# A Nanobody Against ADP-Ribose Pyrophosphatase

The surface this nanobody covered on ADP-ribose pyrophosphatase, an enzyme from Actinomycetes, comprised a helix, the loop following it and the neighbouring strands. It mixed hydrophobic side chains with acidic and basic ones. All structures and changes in binding described here were computed, and none was measured in an experiment.

Target sequence: MTPQPETGPSDATIQRISSRIVYQNPWMQLREDEIRRPDGSQGIYSYVEKPDFALIIPVDRDGFHLVEQYRYPVSHRSWEFPQGTLPNREDGDPAELARRELAEETGLRAGRLYRLGLLYPAKGMSSQAFTVFVAQQLEVGQNSREHEEQDMRQRQFSQVDLEDMIRGGIVTDDSTIAAYMLYLLADPKRTLE

Starting nanobody: EVQLVESGGGLVQAGGSLRLFCAASGFTVSDYAMAWLRQAPGKRREWVALILRSGITLYADSVKDRFTISRDNAKNTVSLQMNSLKPEDTAIYFCARIGETEPWLWGQGTQVTVSS

Backbone model:
Amino acid sequence: MTPQPETGPSDATIQRISSRIVYQNPWMQLREDEIRRPDGSQGIYSYVEKPDFALIIPVDRDGFHLVEQYRYPVSHRSWEFPQGTLPNREDGDPAELARRELAEETGLRAGRLYRLGLLYPAKGMSSQAFTVFVAQQLEVGQNSREHEEQDMRQRQFSQVDLEDMIRGGIVTDDSTIAAYMLYLLADPKRTLE
Amino acid sequence: EVQLVESGGGLVQAGGSLRLFCAASGFTVSDYAMAWLRQAPGKRREWVALILRSGITLYADSVKDRFTISRDNAKNTVSLQMNSLKPEDTAIYFCARIGETEPWLWGQGTQVTVSS
């Protein structure tokens, strides 16, 4: 009997027997794996591989900057924190990508940027993860007419207004809401009495 | 007693206009985010327009540029001006005060019917 490699420390309770790409395009791969469960039963697991993304919380004393995005698969526009795909290469700096995505989506540059954590938006069906950053000491970059026209899709909301939008179902992006929770948990004033 | 009372619904021809009103008692409308929602027969209740405490207004895509939410702090009312009405706007329209927890405060609703 041959021992399974990497079964202990990797927490690999389901083993991959085989894997194939069923479909791919420039943005994603759909994989179908044959698997063996710990009880010896076999099955199929299908999942999507996509590049990881960064999500940025741009904040100053006047509140949070969000963008309104159209999301084709759900045919809805939603207010979200700025977010964008990281490069395919592992040695890319996620913080530098976050600064670039912030500038591209909002025209803002951050004087301070720090990481809050890593989350998985749909880990039952995708390997994709995202890293949450907070952007502070915001400066408006070169304010072009292009960004002003796109700024009808960008707005700053006070904390009270943002939270009312979440309560009201206006913000429906779960990655945005989860990131906001990480931001709130970084505030040491919150207690459960 | 804290309540919301909607009025101004009715029957209107497609392309026409209607203005809904929501009178609040027992609280100040500018202290809360206030919303209009609607429910068509056989459909889930959906948001239509929102006015945030700051005065920022937000609209569902289906009504953007046709509907306008506003509030009158002196009269303690929220209104919805509905222009260029379509048959698909037919619904019961509700005024709501968004709260920190559910249930929110709701009015009883007012019927809007748009005939083709």

Residues are numbered sequentially along each chain, without an antibody numbering scheme. Each candidate was made from, and compared with, the parent, meaning the best design so far. Mutations were always in the nanobody, and residues numbered above 150 always belong to the target.

## 1. I98P

Ile98, in CDR3, rested against the target's Arg167 and Gly168 at the end of the helix. With proline there, predicted affinity decreased. Pro98 touched the same pair, and the nanobody's Leu50 gained contact with Met165, so the contacts did not explain the loss. Proline's restricted backbone may have suited the loop poorly.

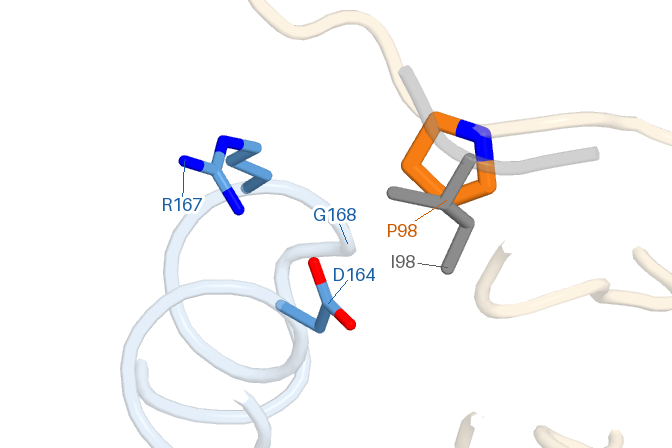
I98P beside Arg167 and Gly168, with the old side chain gray, the new one orange and target residues blue. In every panel, a dashed line is a polar contact in that particular model; the text follows the consensus of the predictions, so the two can differ.

## 2. I56W

Ile56, in CDR2, lay on a target strand, against Arg155 and Phe157. Tryptophan brought a large decrease in predicted affinity. It kept both neighbours but added none, suggesting that the broad, rigid indole fitted this spot less well than a compact aliphatic group.

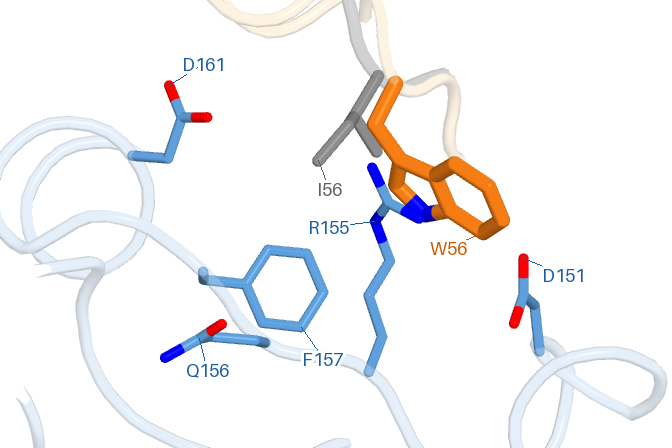
I56W with target Arg155, Phe157 and nearby residues.

## 3. L52V+L58Y

These CDR2 leucines shared a largely hydrophobic patch: Leu52 touched Phe157, Asp161 and Met165, while Leu58 touched the target's Trp79, Phe157 and Met165. Predicted affinity fell sharply, and no reliable complex emerged. Valine may have been too short or tyrosine too bulky, but their effects could not be separated.

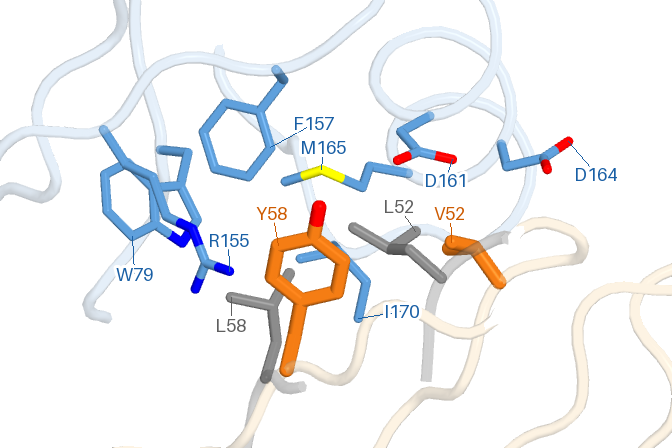
L52V+L58Y with target Trp79, Phe157, Asp161 and Met165.

## 4. L52A+L58Y

The same leucines on the Phe157 and Met165 patch were replaced, this time with alanine at 52. Again predicted affinity decreased greatly, and the binding mode was uncertain. Alanine would cover little of the patch, although the tyrosine common to both candidates could equally have been responsible.

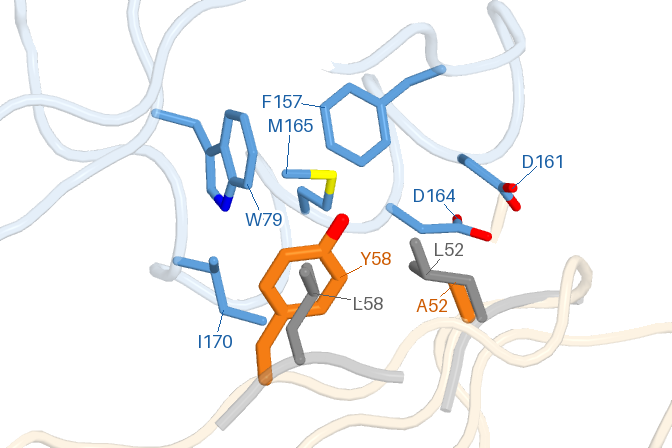
L52A+L58Y near target Trp79, Phe157 and Met165.

## 5. W104E

Trp104, in CDR3, lay over Arg167 and Gly168. Glutamate lowered predicted affinity. It only grazed Arg167 and formed no salt bridge, though the nanobody's Ile98 gained contact with Asp164. Glycine leaves the backbone exposed, and a broad ring probably covered that surface better than a small charged group.

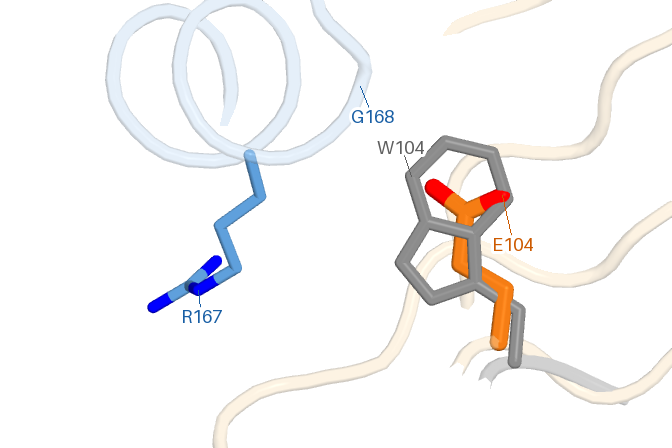
W104E next to target Arg167 and Gly168.

## 6. L52G+I98E

Leu52 met Phe157, Asp161 and Met165, and Ile98 met Arg167 and Gly168. A steep drop in predicted affinity followed their replacement, with no dependable placement of the nanobody. Hydrophobic packing was presumably lost at both sites, and Glu98 may also have been repelled by nearby Asp164.

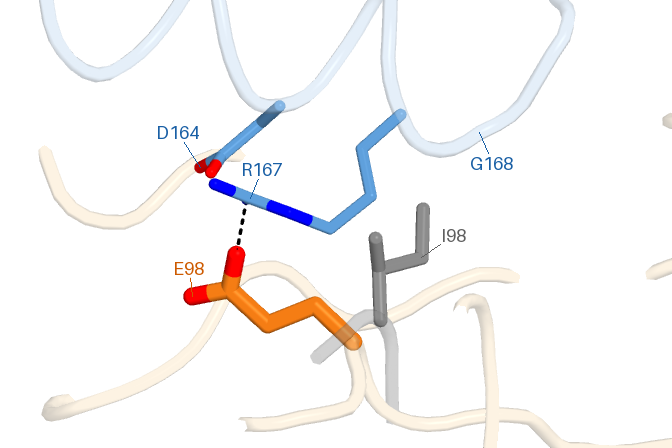
The I98E mutation with target Asp164, Arg167 and Gly168.

## 7. T57S+I98L+G99I+W104T

Thr57 had no stable target contact, Gly99 brushed Arg167, and Ile98 and Trp104 both covered Arg167 and Gly168. Predicted affinity decreased substantially. The complex could not be modelled with confidence, and no single mutation could be blamed, although losing the tryptophan ring plausibly contributed.

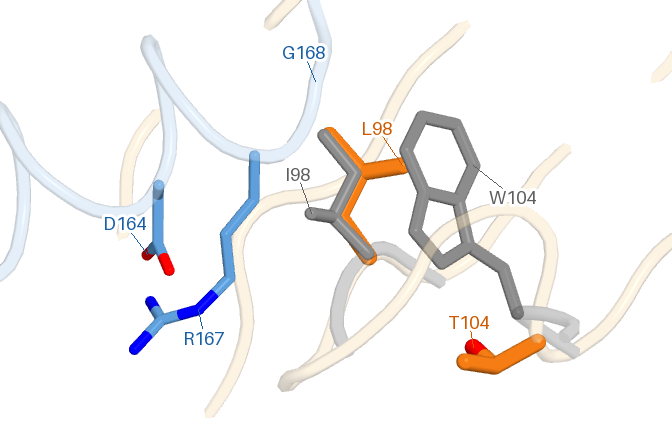
I98L and W104T beside target Asp164, Arg167 and Gly168.

## 8. L50F+I98L

Leu50, in CDR2, touched Ile170 in the target loop, while Ile98 touched Arg167 and Gly168. Predicted affinity increased, and this candidate became the parent.

Phe50 reached both Gly168 and Ile170, Leu98 shifted onto Asp164, and the nanobody's Leu58 gained contact with Ile170. Together the two mutations seemed to fill the space around the helix end more completely, though neither was tested alone. I98L had also appeared in candidate 7, showing how little a combination reveals about its individual members.

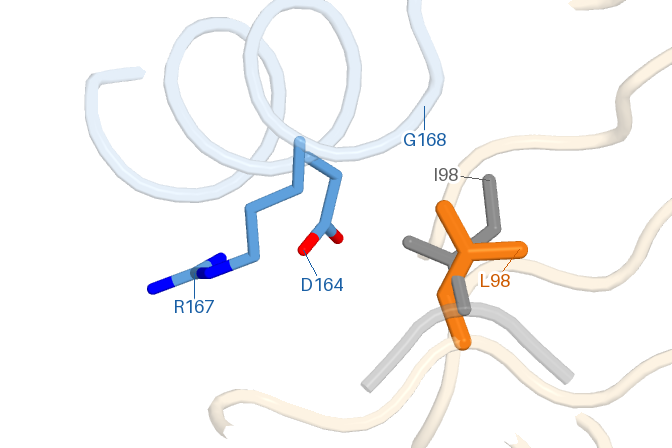
The I98L mutation near target Asp164, Arg167 and Gly168.

## 9. S54E

Ser54, in CDR2, formed a hydrogen bond with Asp161 on the helix. The glutamate version showed a decrease in predicted affinity. Glu54 still touched Asp161, but a hydrogen-bond donor had given way to a second negative charge, which probably caused repulsion.

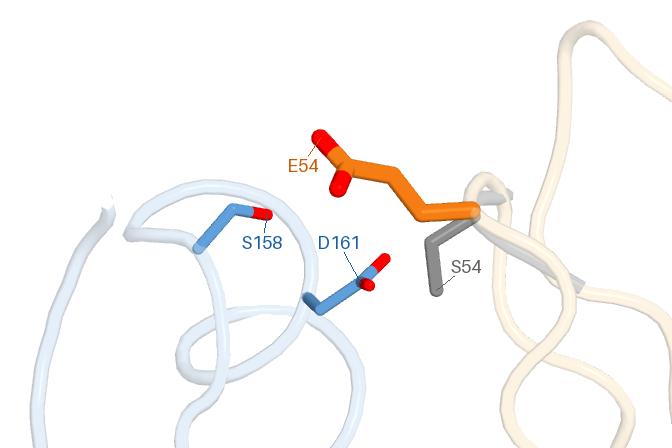
S54E with target Ser158 and Asp161.

## 10. A33L

Ala33, in CDR1, sat against Asp164. Leucine raised predicted affinity and was carried into the new parent.

Leu33 kept that contact, and the surrounding interface adjusted. On the nanobody, Ser54 added a backbone hydrogen bond to Asp161, Gly99 added one to Arg167, and Leu98 reached Arg167. Three contacts disappeared: nanobody Trp47 with Ile170, Phe50 with Gly168, and Leu58 with Met165. The larger side chain may have filled a gap and reseated the nanobody on the helix.

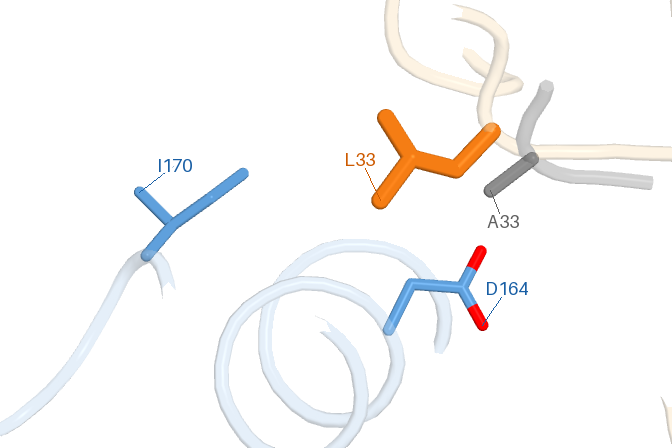
A33L with target Asp164 and Ile170.

## 11. G99Y+E102R

In CDR3, Gly99 hydrogen-bonded through its backbone to Arg167, whereas Glu102 had no lasting contact. Predicted affinity dropped steeply. Tyr99 made no stable contact, Arg102 merely skimmed Arg167, and Ser54 lost its backbone bond to Asp161. In this loop sequence, hydrogen bonds were apparently surrendered with little in return.

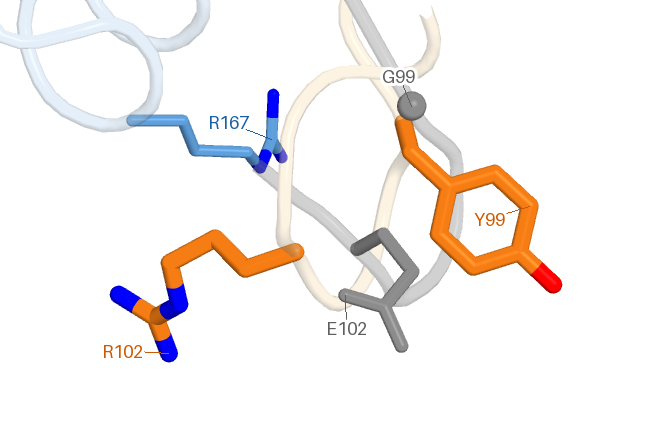
G99Y+E102R with target Arg167.

## 12. L52I+R53Q+S54F+L58Y

Arg53 formed a salt bridge with Asp164, touched Val160 and, like Ser54, hydrogen-bonded to Asp161. Leu52 covered Phe157, Asp161 and Met165, and Leu58 covered the target's Trp79 and Ile170. The decrease in predicted affinity was large, and no trustworthy binding mode remained. Removing the positive charge and the hydroxyl probably weakened recognition of the acidic helix face, but the leucine replacements may also have mattered.

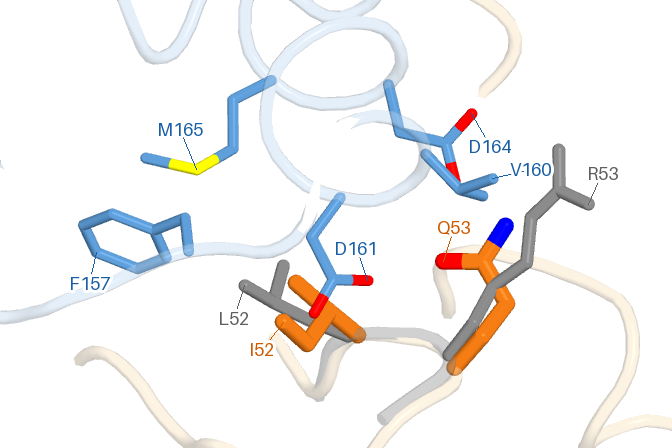
R53Q and L52I laid onto the parent's pose, with target Phe157, Asp161, Asp164 and Met165.

## 13. F50V+L52Y+R53H+I56H

Phe50 contacted Ile170, Leu52 and Ile56 shared Phe157, and Arg53 paired with Asp164. Here predicted affinity declined greatly, leaving the nanobody's position unresolved. Histidine is shorter than arginine and mostly neutral, so it was unlikely to preserve the salt bridge, and three packing residues had changed shape as well.

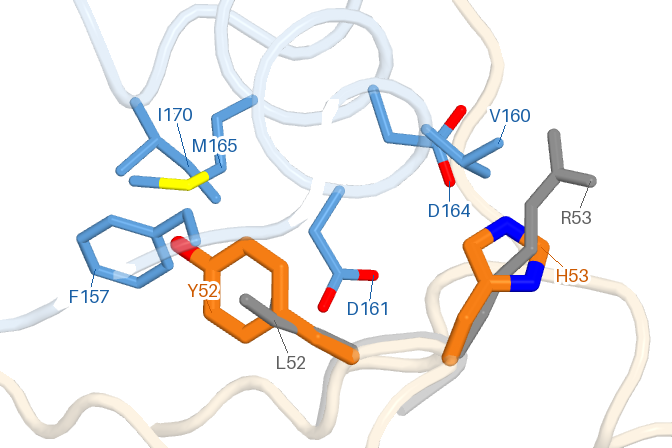
L52Y and R53H laid onto the parent's pose, with target Phe157, Asp161, Asp164 and Met165.

## 14. R53N+L98Y

Both original residues met Asp164, Arg53 through its salt bridge and Leu98 through packing that extended to Arg167. This pair of mutations sharply reduced predicted affinity and gave no convincing complex. Asparagine lacked arginine's reach and charge, while tyrosine may have crowded the helix.

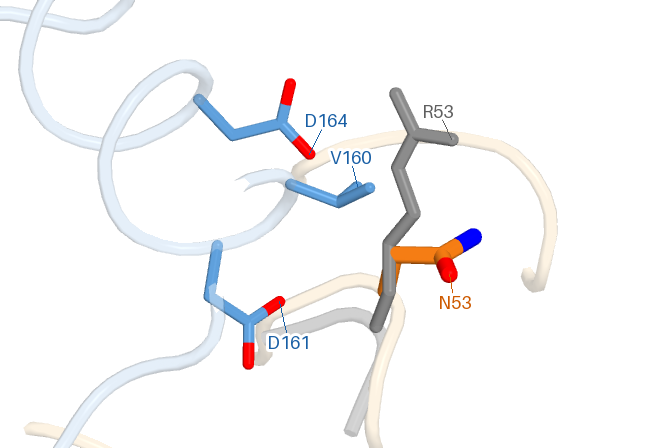
The R53N mutation near target Val160, Asp161 and Asp164.

## 15. F50I+R53K+S54P+L98P

Phe50 lay on Ile170, Arg53 and Ser54 bonded to the helix aspartates, and Leu98 touched Asp164 and Arg167. A large loss of predicted affinity resulted, without a reliable structure of the complex. Lysine retained the charge, but Pro54 had neither a hydroxyl nor a backbone NH to offer Asp161. With so much changed, lysine's own suitability remained unknown.

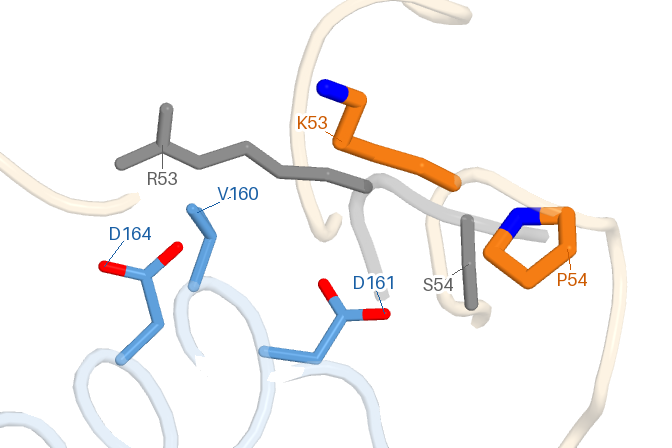
R53K and S54P with target Val160, Asp161 and Asp164.

## 16. S30G

Ser30, in CDR1, made no persistent contact with the target. Predicted affinity was essentially unchanged by glycine, and the parent was retained. Gly30 also stayed clear of the target, consistent with a position outside the interface.

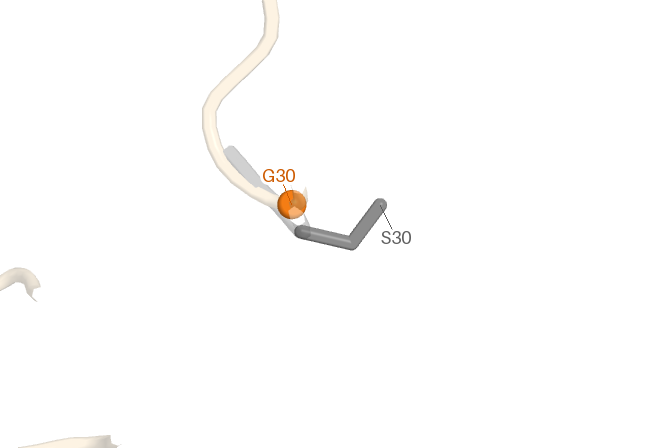
S30G, with no target residue close enough to be drawn.

## 17. S54A+W104F

Ser54 bonded to Asp161 through both side chain and backbone, while Trp104 covered Gly168 and hydrogen-bonded to its backbone. Predicted affinity decreased. Ala54 kept the backbone bond and Phe104 kept the packing, but each lost a side-chain hydrogen bond. The serine hydroxyl, the indole NH or both therefore probably contributed.

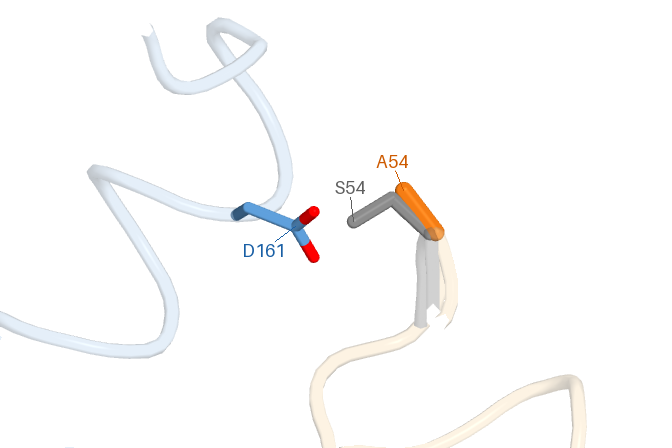
The S54A mutation beside target Asp161.

## 18. G99Y+T101I+E102R+P103T

Of these CDR3 residues, only Gly99 had a steady contact, its backbone hydrogen bond to Arg167. Predicted affinity rose, making this candidate the parent.

Ile101 packed against Arg167. Arg102 hydrogen-bonded to the backbone of Ile166 and Val171, formed a backbone-to-backbone bond with Arg167, and touched Gly169. Neither Tyr99 nor Thr103 made a stable contact.

Since G99Y+E102R had fared poorly in candidate 11, the difference lay in adding T101I and P103T. Removing the proline or adding isoleucine packing may have repositioned the loop, letting arginine reach the carbonyl oxygens typically exposed where a helix ends.

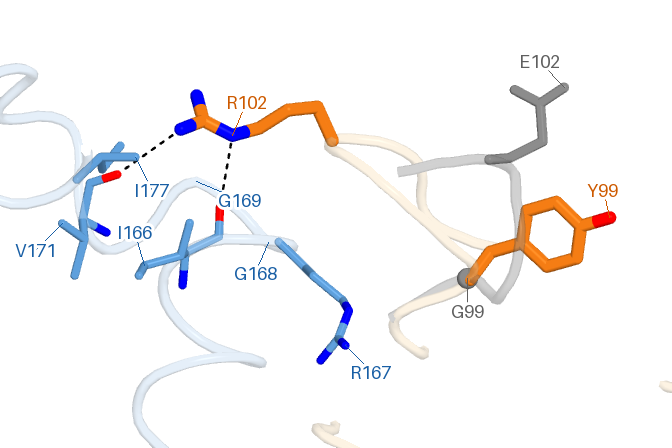
E102R and G99Y with target Ile166, Arg167, Gly169 and Val171, the old nanobody laid onto the new pose.

## What this target wants from a binder

Candidate 18 was the best design overall, with a confidently modelled interface and far higher predicted affinity than the start. It carried A33L+L50F+I98L+G99Y+T101I+E102R+P103T.

Final nanobody: EVQLVESGGGLVQAGGSLRLFCAASGFTVSDYLMAWLRQAPGKRREWVAFILRSGITLYADSVKDRFTISRDNAKNTVSLQMNSLKPEDTAIYFCARLYEIRTWLWGQGTQVTVSS

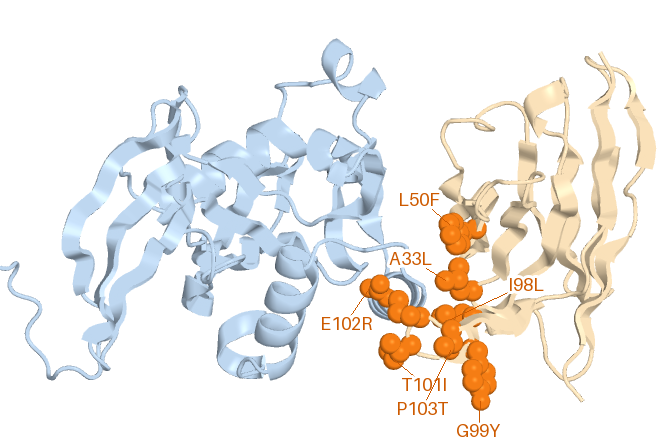
The final complex, with the target pale blue, the nanobody pale orange and mutated side chains as orange spheres.

The predictions favored hydrophobic cover for the target's Trp79, Phe157, Met165 and Ile170, supplied by nanobody Phe50, Leu52, Ile56 and Leu58. Along the acidic helix face, they favored Arg53 opposite Asp164 and a small hydrogen-bond donor, Ser54, opposite Asp161, with leucines at 33 and 98 packing alongside. The support for positions 52, 53 and 58 came from their contacts and from combined mutations, since none was changed alone.

At the helix end, the favored arrangement paired packing with hydrogen bonds to the target backbone: Trp104 on Gly168, Ile101 on Arg167, and Arg102 reaching Ile166 and Val171 when the surrounding loop allowed it.

The predictions disfavored glutamate at 54 or 104, tryptophan at 56, proline at 98, and changing several of CDR2's contact residues at once.